Researcher: The target is the CBM20 domain of alpha-amylase from Niallia circulans: TGEPQADSVTFRVSVPGSTPANAPVYLTGSFNSWNAADPAYLLTRGSDGIYSITLNLPAGSAVTYKLTRGSWATVETASSGADITNRTLTPAGGAQTVTLTVQRWKD

The starting design is a 75-residue minibinder: RSFRELIEEGADAVVAEVKRDPPPVYEVAELAKREGRSDEVRDAIERVKEIEAPTEAERKMYRTMGDRALDLLDQ

The predicted pose of the binder on its target:
Amino acid sequence: TGEPQADSVTFRVSVPGSTPANAPVYLTGSFNSWNAADPAYLLTRGSDGIYSITLNLPAGSAVTYKLTRGSWATVETASSGADITNRTLTPAGGAQTVTLTVQRWKD
Amino acid sequence: RSFRELIEEGADAVVAEVKRDPPPVYEVAELAKREGRSDEVRDAIERVKEIEAPTEAERKMYRTMGDRALDLLDQ
């Protein structure tokens, strides 16, 4: 529908070429107490290779998050392999889309 | 700095790292349990549950993370 869904955030995630075919990709973050393999936060990979999920996140409350392939051994890193700071989002209210790229997995 | 080095630095270091980057608390707990060092980190993980934060959501996050980390120590 064209209805705004309050606090709806759609994440669209590009992954590095090293990503195994059909690999699971999860959001993990403050919203699920950093569970790295939460089935409720498993993204869907489209035919274009982009992983996506839509979550209802309260407007005005900052969240922090990262992407994993289901464990901390497979969390996203900088292209160098170094840890990144946690990604941050403060949902604006209404529908929004966040587009991001995982540069490298820790493994 | 490795998670082992963090454990060796002590509880204040563990709590400070969780404030900077929360997820490592789970890996610290798993490493401590695996190496028979659970008692060395238990106090720090209990303190994680009480980290002050400006929102209720953040405070609940820390409590949940501490509870899960303690469960990992006791597996």
């Amino acid at each position: 529908t064209g209805e705004p869904q309050a606090d709806s955030v759609t994440f669209r995630v590009s992954v590095p070429g090293s990503t195994p075919a059909n690999a699971p990709v999860y959001l993990t973050g403050s919203f699920n107490s950093w569970n790295a393999a939460d089935p409720a936060y498993l993204l869907t990979r489209g035919s274009d290779g982009i992983y996506s999920i839509t979550l209802n996140l309260p407007a005005g409350s900052a969240v922090t998050y990262k992407l994993t392939r289901g464990s901390w051994a497979t969390v996203e890193t900088a292209s160098s392999g170094a840890d990144i700071t946690n990604r941050t989002l403060t949902p604006a209210g209404g529908a929004q889309t966040v587009t991001l790229t995982v540069q490298r997995w820790k493994d | 700095r490795s998670f082992r080095e963090l454990i060796e630095e002590g509880a204040d270091a563990v709590v400070a790292e969780v404030k900077r980057d929360p997820p490592p608390v789970y890996e610290v707990a798993e490493l401590a349990k695996r190496e028979g060092r659970s008692d060395e980190v238990r106090d720090a993980i209990e303190r994680v549950k009480e980290i002050e934060a400006p929102t209720e959501a953040e405070r609940k996050m820390y409590r949940t993370m501490g509870d899960r980390a303690l469960d990992l120590l006791d597996q």

What is the site like?

Modeller: It is mostly loops, with target tryptophans W34 and W72, small nonpolar A73 and V75, polar S33, N35 and N86, and charged D83 and K106. Target K66 sits on a strand. The starting design has no reliable pose on the target. All structures and binding effects here are computed, and none has been tested experimentally. Each variant is compared with the template, the best design so far.

Researcher: With no contacts to go on, does F3Y+D39E+A57K, in binder helices 1, 4 and 5, reduce the hold on the target?

Modeller: Yes, the predicted hold is reduced. There is still no dependable pose, so contacts can't say why.

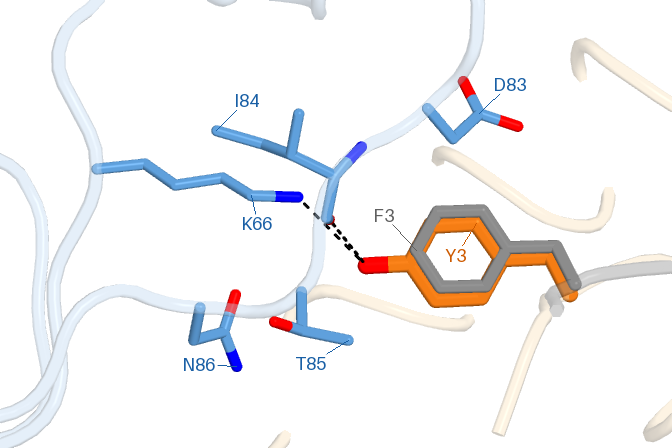
F3Y near target K66, D83 and N86, old binder overlaid on the new pose, with the old side chain gray, the new orange and target residues blue. These views use one predicted model apiece and draw its polar contacts as dashes; the text counts only contacts that most of the models share.

Researcher: Suppose I introduce F3Y+R20E+P24A+A57K into the starting design, reaching helices 2 and 3 this time. What happens to binding?

Modeller: Predicted binding increases greatly, and this becomes the template. A definite pose appears, with binder Y3 lying against target D83 and hydrogen bonding to it, while binder K57 grazes target F31 and S33. Both changes were also in the previous variant, so the difference lies in adding R20E+P24A or omitting D39E. Binder E20 and A24 make no stable contact, so any help from them is probably indirect.

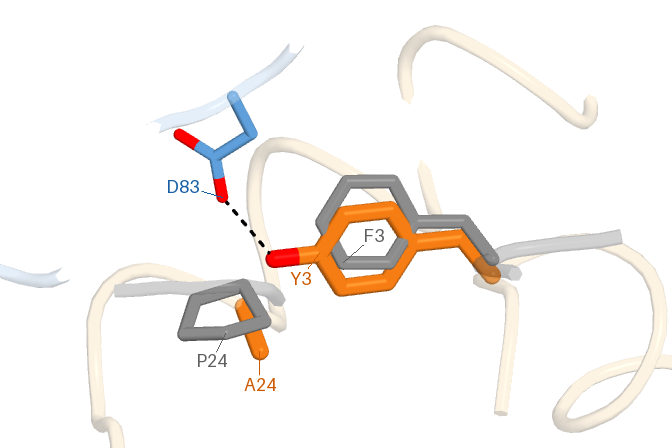
F3Y and P24A with target D83, old binder overlaid on the new pose.

Researcher: Does E17R+A44G+L72E make it bind better? These positions, in helices 2, 4 and 5, have no regular contact with the target.

Modeller: Yes, predicted binding goes up, and all three carry forward. The new residues also stay clear of the target, so contacts don't explain the gain.

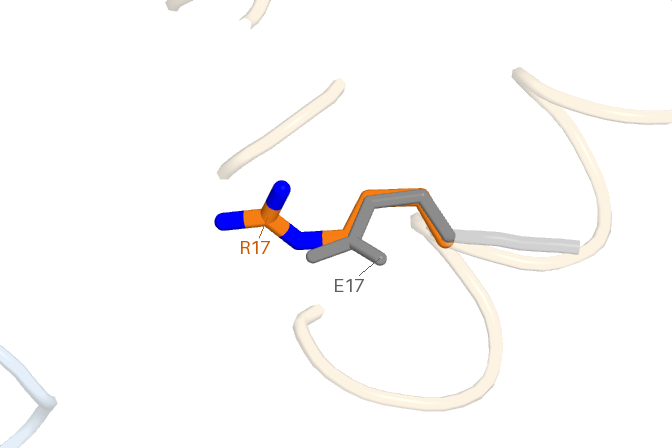
E17R, with no target residue close enough to draw.

Researcher: In binder helix 3, P23 rests on target W34 and W72, and Y26 on W72. Binder E27 touches and hydrogen bonds to W72 and pairs with target K106, but sits near the like-charged target D83. Binder M61, in helix 5, meets target S33. Does P23N+Y26L+E27D+M61W reduce the hold?

Modeller: Yes, the modelled hold is sharply reduced, and the pose becomes uncertain. Proline and tyrosine rings fit well against tryptophan, so losing both is a plausible cause.

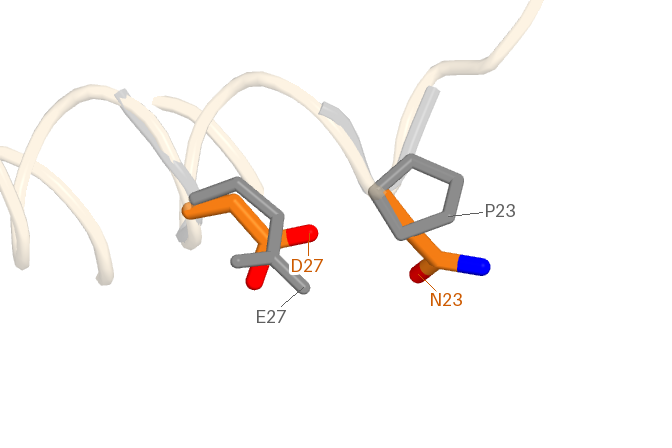
E27D and P23N, old binder overlaid on the new pose.

Researcher: Binder D21, in a loop, hydrogen bonds to target N86, and P23 meets both target tryptophans. Binder V15 and Y62 have no lasting contacts. What happens with V15I+D21N+P23G+Y62F?

Modeller: Computed binding decreases greatly, with no trustworthy pose. Glycine removes the proline ring and loosens the backbone at the start of helix 3, which may contribute.

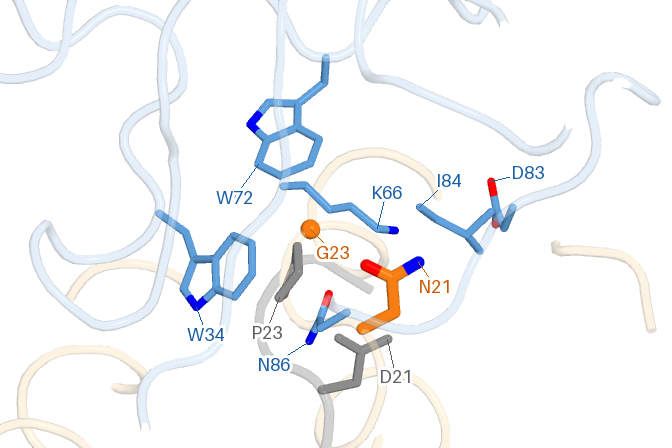
D21N and P23G with target W34, W72 and N86.

Researcher: Does G10T+D39E+D43E+K60R improve binding? These loop and helix positions all lie off the interface.

Modeller: No, it is predicted to bind worse. The new residues stay off the interface too, but other contacts shift. Binder R17 pairs with target D83, binder Y26 reaches target W34, and binder M65 reaches target S33. Binder E30 loses its salt bridge to target K106, which may outweigh those gains.

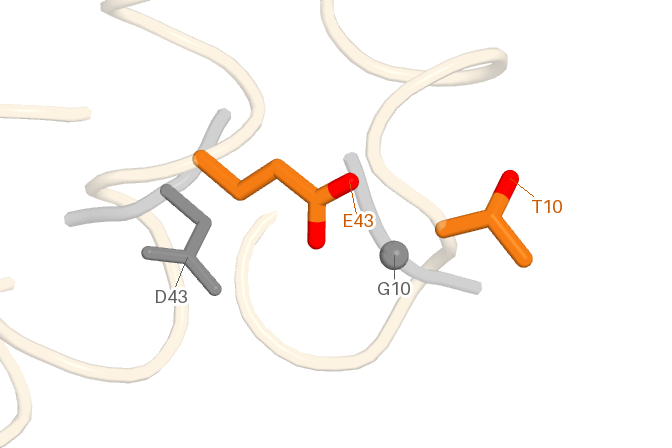
G10T and D43E, with no target residue in range.

Researcher: Does R17L+L31I+D43E+G44A, at noncontacting positions in helices 2 to 4, weaken the hold?

Modeller: Yes, the predicted hold weakens. None of the replacements engages the target, leaving the cause unclear.

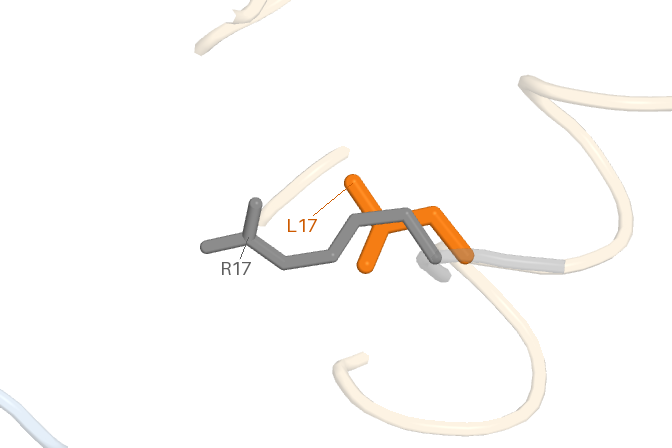
R17L, with no target residue near enough to show.

Researcher: What happens with E27Q+L31I+E50G? Only binder E27 touches the target, at W72 and K106, with the acidic D83 close by.

Modeller: Predicted binding increases greatly, making this the template. Binder Q27 still lies against target W72 and hydrogen bonds to both D83 and K106. An amide can donate to an acid and accept from a lysine, and it probably relieves the repulsion from D83. Binder Y26 adds contact with target W34 and a hydrogen bond to the target S33 backbone, and binder E30 settles against W72. Binder I31 only brushes K106 and G50 has no target partner, but their share can't be separated out.

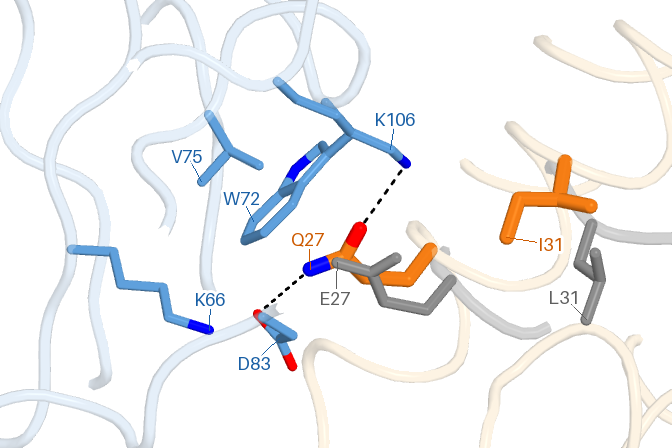
E27Q and L31I with target W72, D83 and K106.

Researcher: Does D43E+P54E+K60R help? These sit in helix 4, the following loop and helix 5, without target contacts.

Modeller: No, predicted binding stays about the same, so the template stands. The new residues remain uninvolved, though binder E30 gains some packing against target K106.

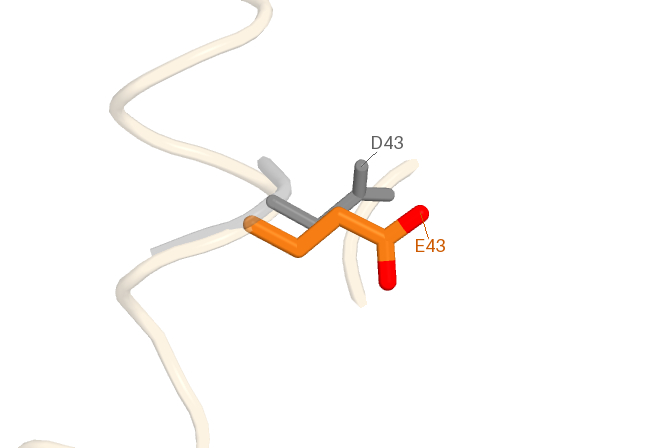
D43E, with no target residue in range.

Researcher: Binder Y3 and Q27 both hydrogen bond to target D83, and binder P23 lies on the tryptophans. Does Y3E+P23G+Q27E reduce the hold?

Modeller: Yes, the expected hold is far weaker, and the binder can't be placed reliably. Putting two acids beside D83 while removing the proline ring probably harms both charge matching and packing.

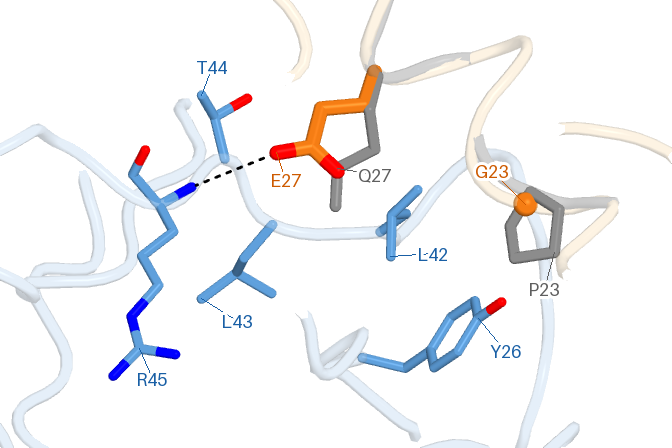
Q27E and P23G with target Y26, L42 and R45, old binder overlaid on the new pose.

Researcher: Along helix 3, binder Y26 touches target S33, W34 and W72. Binder E30 touches target W72 and A73 and pairs with K106, while binder R34 puts a positive charge near that lysine. What does Y26R+E30D+R34Q do?

Modeller: Modelled binding decreases steeply, and no clear pose remains. Any relief from neutralizing R34 seems outweighed by losing the aromatic ring, shortening the acid, or both.

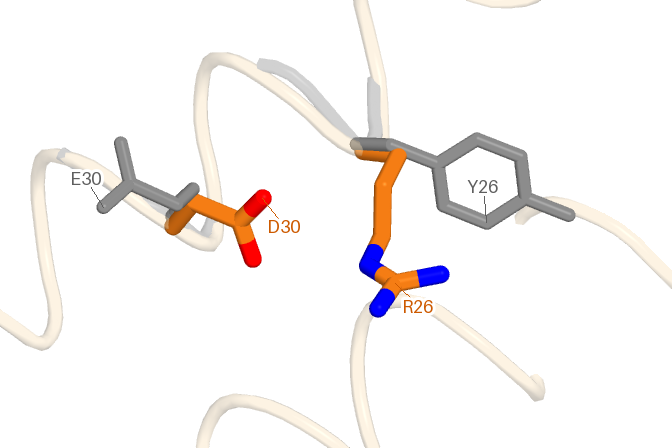
Y26R and E30D, old binder overlaid on the new pose.

Researcher: In helix 5, binder M65 lies against target S33 and W34, and binder R68 against target N35. Does P23I+E30W+M65T+R68Q, which also replaces two partners of target W72, bind better?

Modeller: No, it is predicted to bind far worse, without a settled pose. Tryptophan can't replace the salt bridge to target K106, and threonine lacks methionine's reach, though any of the four changes could be responsible.

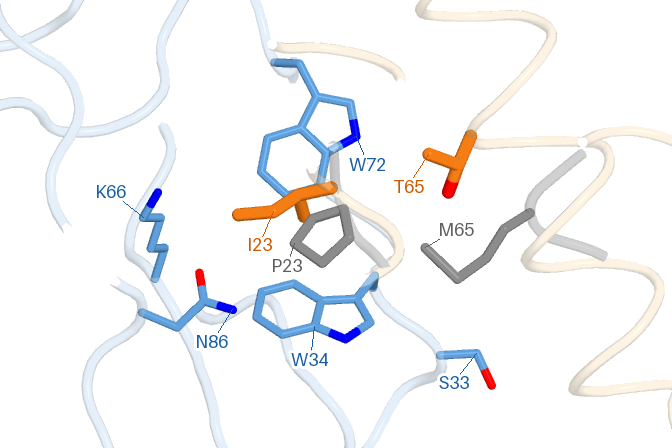
P23I and M65T with target S33, W34 and W72.

Researcher: Does Y3E+Q27R+S38A loosen the hold? It replaces both partners of target D83, plus a noncontacting serine in helix 4.

Modeller: Yes, the computed hold is much looser. Binder E3 makes no stable contact, and R27 ends up near the positive target K66. Binder E30 loses target W72, A73 and K106, although helix 5 picks up contacts. Arginine might look suited to D83, but the neighbouring lysines probably make this a poor place for a positive charge.

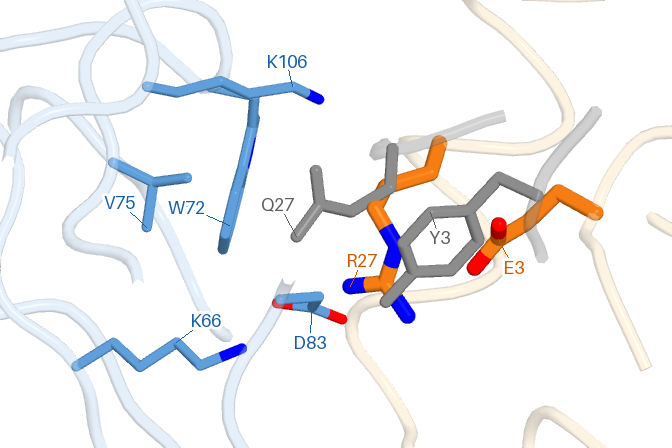
Q27R and Y3E with target K66, W72, D83 and K106.

Researcher: Suppose I introduce Y26E+Q27D+M65L+R68N. The first two positions touch target W72, and the others cover target S33 to N35. What happens?

Modeller: Predicted binding falls a long way, and the placement is unreliable. Acids are probably poor substitutes for a ring against tryptophan and an amide beside target D83.

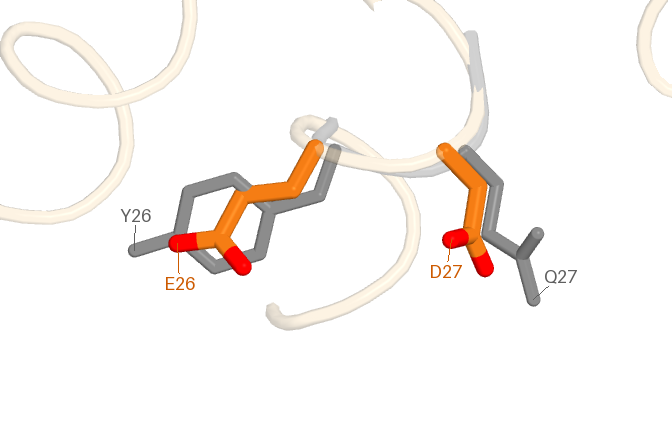
Q27D and Y26E, old binder overlaid on the new pose.

Researcher: Binder Y26 hydrogen bonds to target S33, binder Q27 bridges target D83 and K106, and binder M65 touches target S33 and W34. Does Y26F+Q27Y+M65L bind better?

Modeller: No, modelled binding is far worse. Binder F26, lacking the hydroxyl, keeps only target W72, and binder L65 keeps only W34. Binder Y27 hydrogen bonds to target K66 and D83 and touches W72 and V75, but binder E30 loses its salt bridge and its packing against target W72 and A73. The bulky ring may win its contacts at its neighbours' expense.

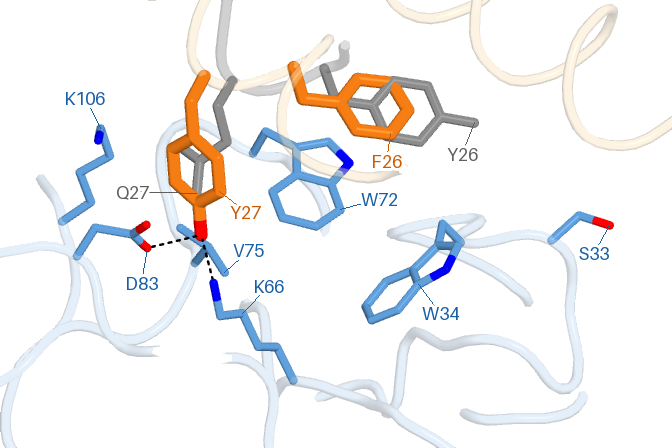
Q27Y and Y26F with target S33, W34, K66, W72 and D83.

Researcher: Does D21Y+Y26T+E30Q reduce the hold? The old residues engage target N86, the tryptophans and K106, respectively.

Modeller: Yes, the predicted hold is greatly reduced, with no convincing pose. Threonine covers less surface than tyrosine and glutamine can't form a salt bridge, so several anchors may go together.

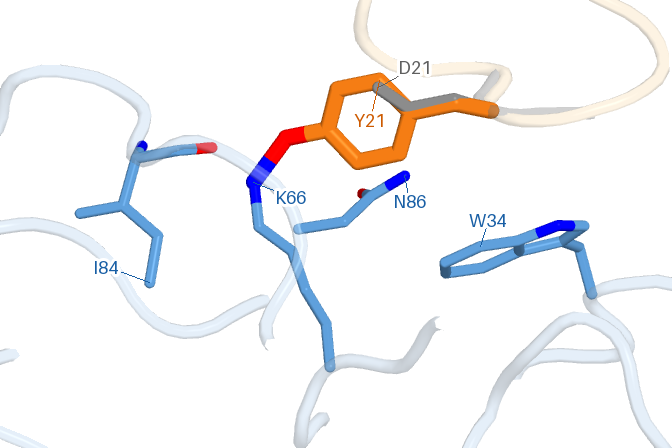
D21Y with target W34, K66 and N86, old binder overlaid on the new pose.

Researcher: Binder Q27 and E30 both bond to target K106, which binder I31 just grazes. What happens with Q27E+E30R+I31S?

Modeller: Expected binding decreases sharply. Binder E27 pairs with K106 but again faces the negative target D83. Binder R30 keeps the packing against target W72 and A73 without the salt bridge, and binder S31 makes no contact. Binder Y26 shifts its hydrogen bond to the target W34 backbone and stops packing against that residue. A salt bridge from position 27 seems a poor substitute for one from position 30.

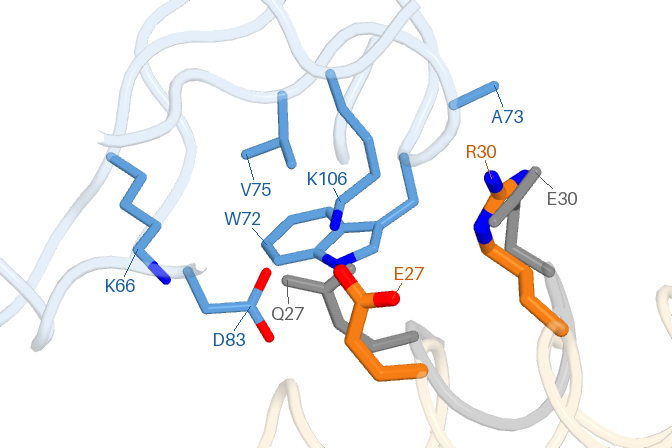
Q27E and E30R with target W72, A73, D83 and K106.

Researcher: Does A16E+R17K+Q27Y improve binding? Binder A16 and R17, in helix 2, are off the interface, whereas Q27 links target D83 and K106.

Modeller: No, it is predicted to bind much worse. Binder Y27 hydrogen bonds to target K66 and lies against W72 and V75. However, binder Y3 loses D83 and binder E30 loses W72. Both variants with tyrosine here disturb other contacts, suggesting that it is too large.

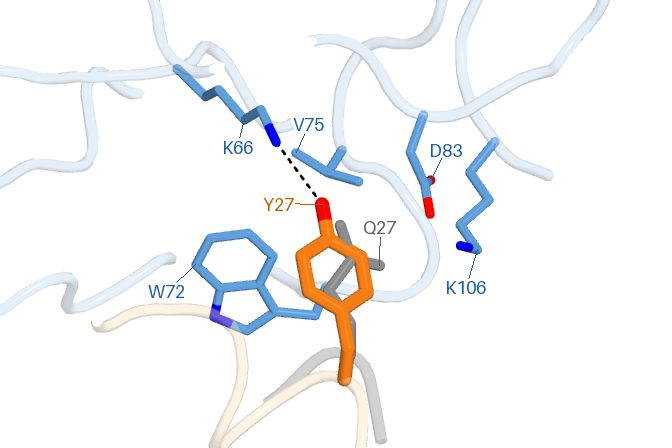
Q27Y with target K66, W72, V75 and D83.

Researcher: Does P23G+Q27E+E30R weaken the hold? All three old residues touch target W72.

Modeller: Yes, the computed hold is far weaker, and the pose is unresolved. Q27E+E30R kept a pose when combined with I31S, which suggests that binder P23 helps seat the helix.

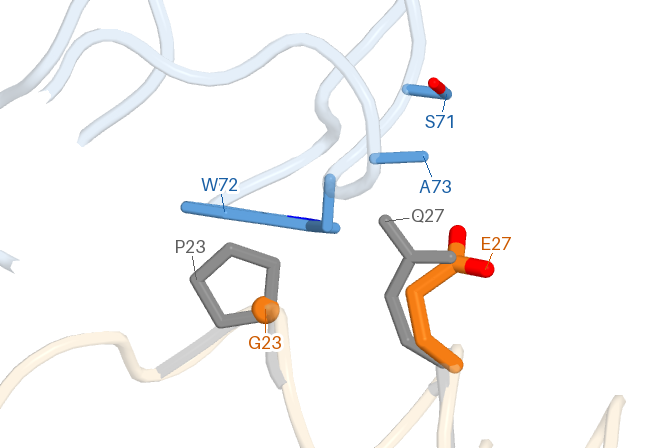
Q27E and P23G with target S71, W72 and A73, old binder overlaid on the new pose.

Researcher: Which design comes out best overall?

Modeller: The one carrying F3Y+R20E+P24A+A57K, E17R+A44G+L72E and E27Q+L31I+E50G. It has a confidently modelled interface and is predicted to bind far better than the start: RSYRELIEEGADAVVARVKEDPPAVYQVAEIAKREGRSDEVRDGIERVKGIEAPTEKERKMYRTMGDRALDELDQ

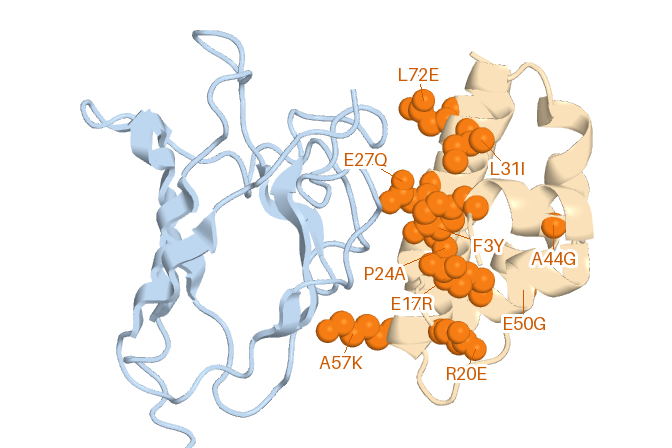
The final complex, target pale blue and binder pale orange, with side chains that differ from the start as orange spheres.

Researcher: So what does this target want from a binder?

Modeller: The predictions favor a helix laid across target W34 and W72, with proline at binder position 23 and tyrosine at 26, which also bonds to the target S33 backbone. They favor a neutral amide at 27, between target D83 and K106, and glutamate at 30 to pair with K106. Around that core, binder Y3 and D21 hydrogen bond to target D83 and N86, while the long side chains of binder M61, M65 and R68 cover target S33 to N35.

They argue against removing the rings at binder positions 23 and 26, placing charge or bulk at 27, putting an acid at 3, or giving up the salt bridge at 30. Because the changes come in groups, these preferences are inferences, and positions away from the interface can shift predicted binding too.